# Antibody variants against an archaeal RelE/ParE family toxin

The target is an archaeal RelE/ParE family toxin from a type II toxin-antitoxin system.

Target sequence: MYKVVFTAKARKQLVELPRPVAKRIVEKVEELAMDPFSQDIKKLAGMAFYRLRVGDYRIIFDMKNDELLVLIIKVGHRKEIYK

Starting antibody Fv, with each chain numbered sequentially: VH: EVQLVESGGGLVQPGGSLRLSCAASGFTISDYIMNWVRQAPGKGLEWVGEILNKLFPSTTHYAESVKGRFTISRDDSKNSLYLQMNSLKTEDTAVYYCAREPAISAGVKTPDSNKFPWGQGTTVTVSS VL: DIVMTQTPLSLSVTPGQPASISCKSSQSLDSDNGKSALNWVLQKPGQSPQRLIYEASNRDSGVPDRFSGSGSGTDFTLKISRVEAEDVGVYYCMQDVRRLTFGQGTKLEIK

Predicted structure:
């Protein structure tokens, strides 16, 4: 099972989201930490990061397998997250 | 089994200070978003403020009417929520309730995690 | 802040008759999973508030099936199919999208 760490940026972004969205994102991140390969993830082209999809929202994260760490980089609406 | 018990209410003069406590039992308080809600005599429910769960350390929000005067805190070792009230005004006279929102995290899956418990309230009277 | 507006503010009902309470929010309470963050809370005389309905239409455990909630977006309704004496109290709609806010309350009395 991976440990989950949110960056300060990701925490701030999550606090600004509607509570039901934040709840769903946290639940999916915890599921990701238990079994990353069972989740709707995609490696972003040209980047070292992955994307987890939760409804209209996206979670950008790094997975450090040698440390068993999932680092949540940023969170946001699919229309805004890649800017 | 899940319980919230407020204490610390009483009579205080305008400009005074008072600290309310909310003791939680049957669940771990830091896993939940906790709220203070008040009700002035003969009036409706008014949200006072919130403290987010442990994923968002030190994150609190307040109603505009109390911002700068009230501070919410949590002591995980005592499983308790606090409301520090400073510069009290007569309009702060109310019954104060603590309330727990349903769990935000999938790791907090108990039969009671989807409940929305309220305490019984503690009365604050601000009067000369 | 999300403003919640209830109508009526007072309701007097003969026992056995239906009651209906409307709640309107200043913003949509719908989430991306098809559920609405709208709750109904009852405060009986001399008691603390208790949640009756969550996610607009789900009854909490122990709540009689004569209580039903409906609605989505910004418009929500609580119905009591047959009012009983024990239903007396003040009913609040409450949103939990962000920073709990409450409607003004609807006082239900028996005629």
């Amino acid at each position: 099972m991976y440990k989950v760490v949110f960056t300060a940026k990701a925490r701030k972004q999550l606090v600004e989201l509607p509570r039901p969205v934040a709840k769903r994102i946290v639940e999916k991140v915890e599921e990701l930490a238990m079994d990353p390969f069972s989740q709707d993830i995609k490696k972003l082209a040209g980047m070292a990061f992955y994307r987890l999809r939760v409804g209209d929202y996206r979670i950008i994260f790094d997975m450090k397998n040698d440390e068993l760490l999932v680092l949540i980089i940023k969170v946001g609406h699919r229309k805004e997250i890649y800017k | 089994e899940v319980q919230l018990v407020e204490s610390g209410g009483g009579l205080v003069q305008p400009g005074g200070s008072l600290r309310l406590s909310c003791a939680a039992s049957g669940f771990t308080i830091s896993d939940y978003i906790m709220n203070w809600v008040r009700q002035a005599p003969g009036k409706g429910l008014e949200w006072v403020g919130e403290i987010l769960n442990k994923l968002f350390p030190s994150t609190t929000h307040y109603a505009e009417s109390v911002k700068g005067r009230f501070t919410i805190s949590r002591d995980d070792s005592k499983n308790s929520l606090y409301l520090q009230m400073n510069s009290l005004k007569t309009e702060d006279t109310a019954v104060y309730y603590c309330a727990r929102e349903p769990a935000i995290s999938a790791g907090v899956k108990t039969p009671d995690s989807n409940k929305f418990p309220w305490g019984q309230g503690t009365t604050v009277t601000v009067s000369s | 802040d999300i403003v919640m507006t209830q109508t009526p503010l007072s309701l007097s009902v003969t026992p056995g008759q239906p009651a209906s309470i409307s709640c309107k929010s200043s913003q949509s309470l719908d989430s991306d999973n098809g559920k609405s963050a709208l709750n109904w809370v009852l405060q009986k005389p001399g008691q603390s508030p208790q949640r009756l309905i969550y996610e607009a239409s789900n009854r909490d455990s122990g709540v009689p099936d004569r209580f039903s909630g409906s609605g989505s977006g910004t418009d929500f309704t609580l119905k009591i199919s047959r009012v009983e004496a024990e239903d007396v109290g003040v009913y609040y709609c409450m949103q939990d999208v962000r920073r709990l806010t409450f409607g003004q309350g609807t006082k239900l009395e028996i005629k």

All structures and outcomes here are computed rather than measured, so every statement about binding is a prediction drawn from a modeled interface.

1. The replacement heavy G107→D, in CDR-H3, is expected to reduce affinity relative to the starting antibody. It puts a negative charge where there was no side chain, but neither version is placed reliably on the target, so contacts cannot explain the loss. The starting antibody remains the template, the best design so far, on which each new one is built and against which it is judged.

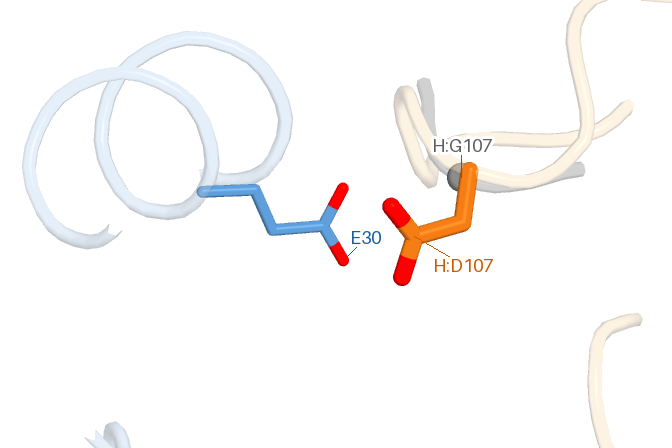
Heavy G107→D is shown with target E30, with the old residue in gray, the new one in orange and the target in blue. Each close-up shows one of several predicted models, with close polar atoms joined by dashes; only those that persist from model to model count as bonds in the text.

2. With heavy S105→D, in the same loop, the antibody is expected to be a weaker binder. A small neutral hydroxyl gives way to a carboxylate. The binding geometry is uncertain before and after, which leaves the cause open, and the template keeps serine.

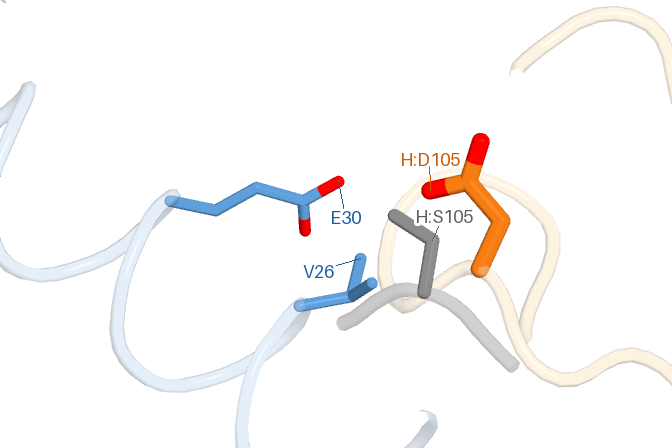
Heavy S105→D is shown with target V26 and E30.

3. Heavy T110→N, further along CDR-H3, is expected to leave affinity about the same. The template offers no dependable picture of the threonine's contacts, and the asparagine finds no consistent partner on the target. This exchange of small polar residues is not kept.

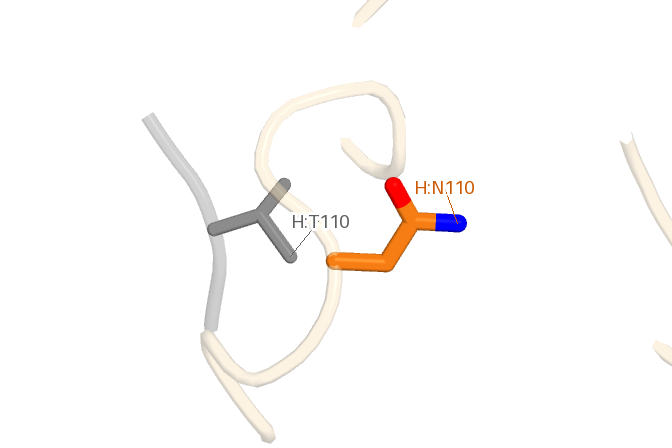
Heavy T110→N is shown with no target residue near enough to draw.

4. In CDR-L1, light S31→N makes little difference to predicted affinity. Both side chains are neutral and can form hydrogen bonds, but neither design settles into a clear binding mode in which to compare them. The template is unchanged.

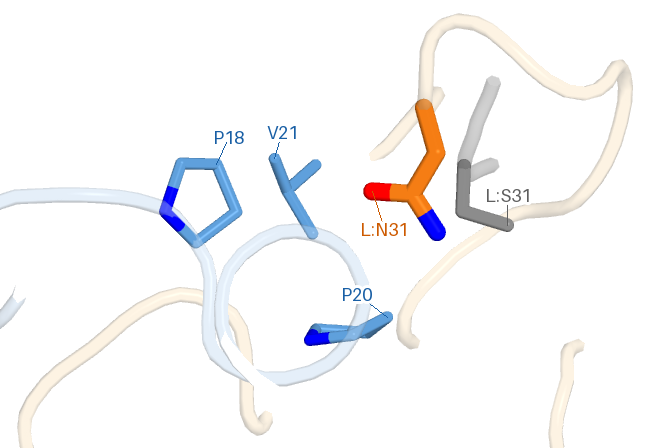
Light S31→N is shown with target P18, P20 and V21.

5. Light V97→Y, in CDR-L3, is expected to enhance affinity greatly. Whereas the valine design has no trustworthy placement, the tyrosine rests against target P18 and P20, and its backbone hydrogen-bonds to the backbone of target R19. Aromatic faces pair well with proline rings, so tyrosine probably gives this target loop a surface that the short valine cannot supply. This design becomes the template.

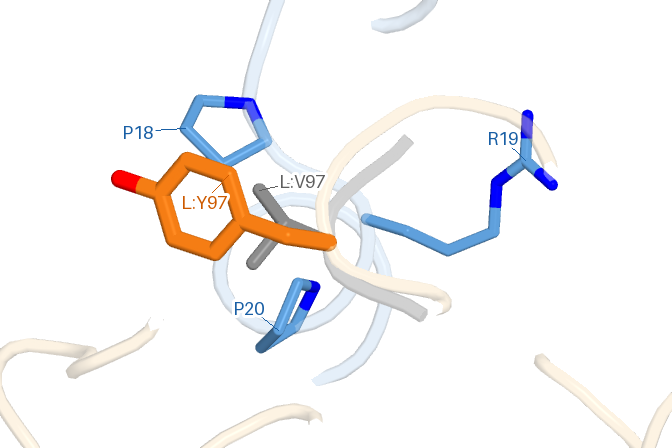
Light V97→Y is shown with target P18, R19 and P20.

6. The design carrying light Y97→W is expected to bind about as well as the template. Tryptophan preserves the packing with target P18 and P20 and the backbone bond to R19. Nearby, light D32 gains a hydrogen bond to the backbone of target D56 and light N33 meets target R24, while light S31 loses contact with target P20. Either aromatic ring appears to serve, and tyrosine stays.

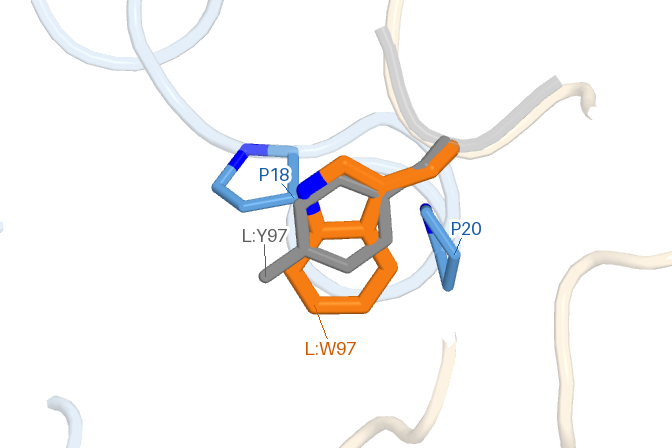
Light Y97→W is shown with target P18 and P20.

7. Light Y97→K is expected to give a much weaker binder. The ring that lay against target P18 and P20 becomes a flexible, positively charged chain, and the antibody no longer has a well-defined position on the target. Taken with valine and tryptophan, this suggests that the site needs a broad aromatic face. The template retains tyrosine.

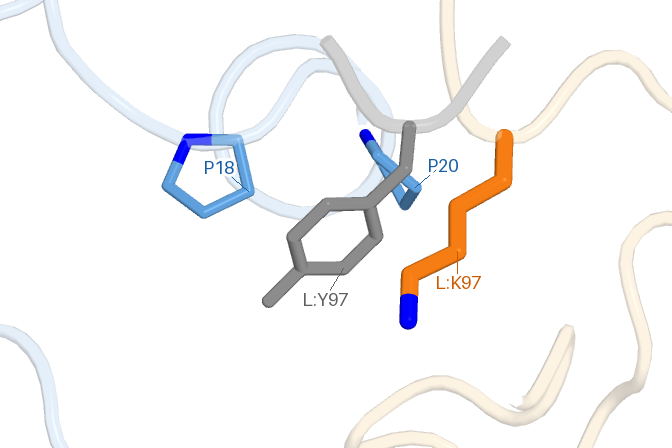
Light Y97→K is shown with target P18 and P20.

8. In CDR-H2, heavy L55→D is expected to reduce affinity. Leucine only grazes target F6, R11 and V26, and aspartate holds no lasting contact at all. A carboxylate is costly to strip of water beside nonpolar groups, which may outweigh any attraction to the arginine. Leucine stays.

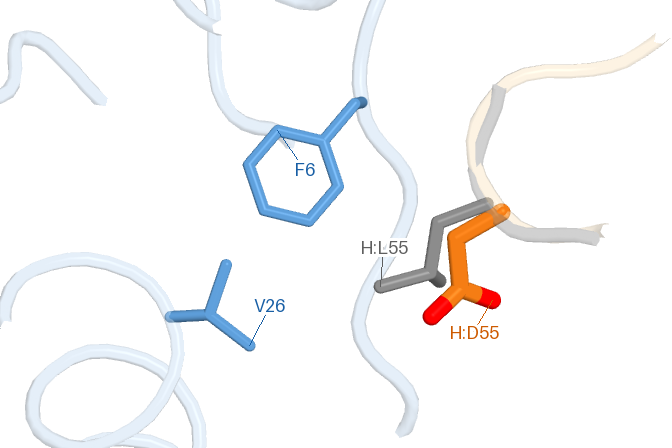
Heavy L55→D is shown with target F6 and V26.

9. Heavy A106→Y, in CDR-H3, leaves predicted affinity essentially level. Alanine lies against target E27 and hydrogen-bonds through its backbone to target E30. Tyrosine keeps the bond but loses the packing, while heavy L55 gains contact with target V26. A backbone bond does not call for a particular side chain, which may explain the tolerance. The replacement is not adopted.

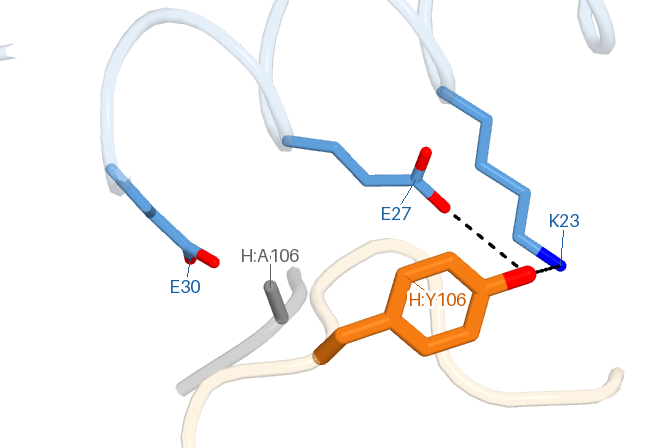
Heavy A106→Y is shown with target K23, E27 and E30.

10. With heavy P57→L, in CDR-H2, the design is expected to be a stronger binder. Proline merely brushes target R11, a helix residue, whereas leucine packs against it. Heavy F56 trades target R11 for A22, heavy L55 engages target F6, and light R98 gains a backbone hydrogen bond to target R19. Leucine may suit the nonpolar stem of the arginine, and removing proline may also let the loop settle. This design is the new template.

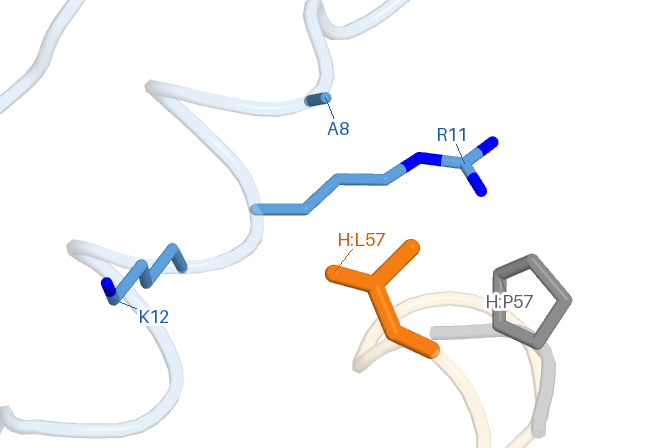
Heavy P57→L is shown with target A8, R11 and K12.

11. At the neighboring position, heavy F56→W is expected to reduce affinity. Phenylalanine covers a nonpolar patch formed by target L14, V15 and A22. Tryptophan covers the same patch and also reaches target R19, so the contacts alone do not account for the loss. The larger ring may fit less comfortably, and the template keeps phenylalanine.

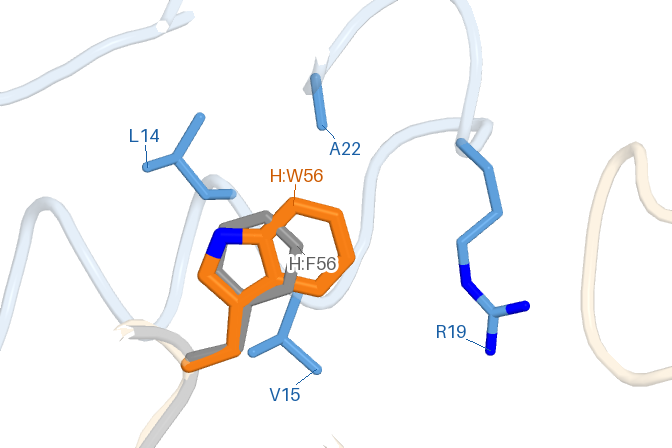
Heavy F56→W is shown with target L14, V15, R19 and A22.

12. Heavy I33→H, in CDR-H1, is expected to enhance affinity. Both residues lie against target R19, but a flat, polar imidazole may be a better neighbor for arginine than a branched hydrocarbon. The gain could also arise elsewhere: heavy L55 now meets target L14, heavy F56 meets target V26, and light D32 hydrogen-bonds to the backbone of target D56. Histidine is carried forward in the template.

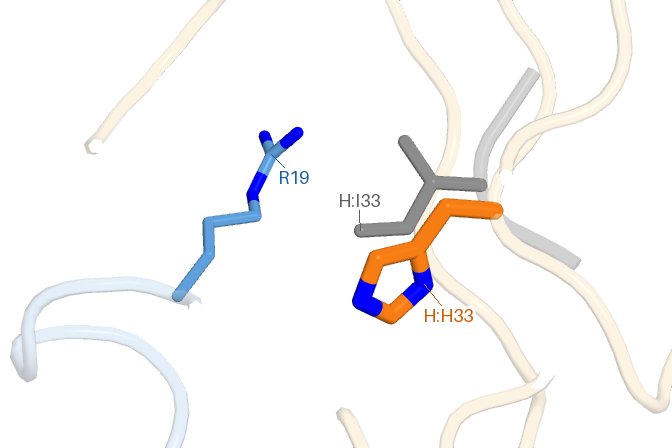
Heavy I33→H is shown with target R19.

13. For light D96→L, in CDR-L3, no appreciable change in affinity is expected. Either side chain makes only glancing contact with target R19 and P20, and heavy F56 loses its packing with target V26. The position seems too loosely engaged for this loss of charge to matter much, and aspartate remains.

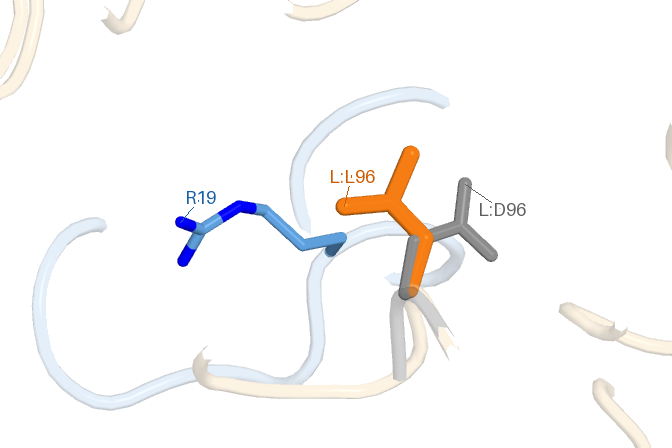
Light D96→L is shown with target R19.

14. Heavy G107→R is expected to yield a binder comparable to the template. Glycine's backbone hydrogen bond to target E30 gives way to packing against that residue, with no salt bridge despite the opposite charges. Since a bulky arginine is tolerated, the loss with aspartate in design 1 may reflect repulsion from target E30, although that design had a different template. Glycine stays.

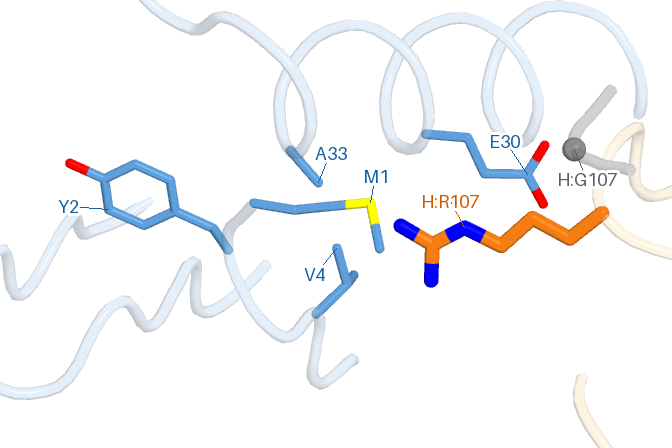
Heavy G107→R is shown with target M1, Y2, V4, E30 and A33.

15. Heavy I104→Q, also in CDR-H3, is expected to have little effect on affinity. Isoleucine and glutamine both rest against target K23, presumably because either can offer hydrocarbon surface to the long lysine side chain. The template keeps isoleucine.

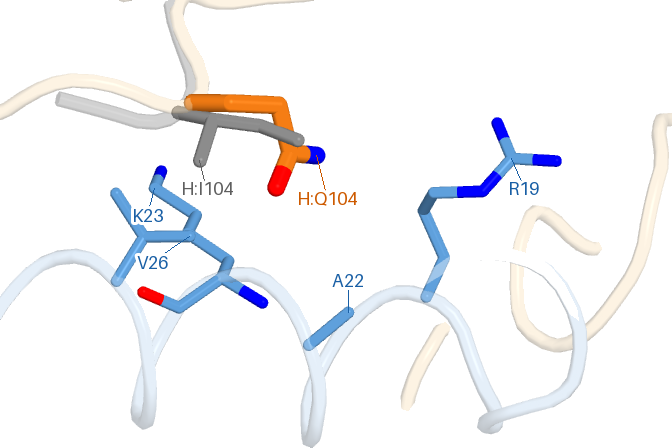
Heavy I104→Q is shown with target R19, A22, K23 and V26.

The best design overall is design 12, which combines light V97→Y, heavy P57→L and heavy I33→H. It is expected to be a far stronger binder than the starting antibody, and its interface is modeled with confidence.

Final sequence: VH: EVQLVESGGGLVQPGGSLRLSCAASGFTISDYHMNWVRQAPGKGLEWVGEILNKLFLSTTHYAESVKGRFTISRDDSKNSLYLQMNSLKTEDTAVYYCAREPAISAGVKTPDSNKFPWGQGTTVTVSS VL: DIVMTQTPLSLSVTPGQPASISCKSSQSLDSDNGKSALNWVLQKPGQSPQRLIYEASNRDSGVPDRFSGSGSGTDFTLKISRVEAEDVGVYYCMQDYRRLTFGQGTKLEIK

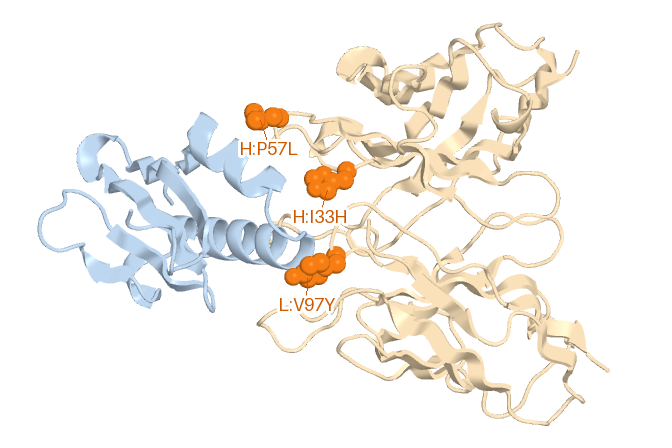
The whole final complex is shown with the target in pale blue, the antibody in pale orange and the side chains that differ from the start as orange spheres.

Against this target, the predictions favor above all an aromatic residue at light position 97, either tyrosine or tryptophan, lying against target P18 and P20. Between those prolines, target R19 forms salt bridges with heavy E50 and E101 and packs against heavy position 33, where histidine is preferred to isoleucine.

In CDR-H2, they favor nonpolar side chains that fit the target's largely helical surface. Heavy L55 and F56 together cover target F6, L14, V15, A22 and V26, while heavy L57 lies against target R11 and K12. CDR-H3 tolerates some variation at heavy positions 104, 106 and 107, but nothing tried there improves on I104 beside target K23 and the small S105, A106 and G107, which hydrogen-bond to target E30.

The predictions argue against valine or lysine at light 97, aspartate at heavy 55, tryptophan at heavy 56, proline at heavy 57, and aspartate at heavy 105 or 107, where it would sit near the negative charge of target E30.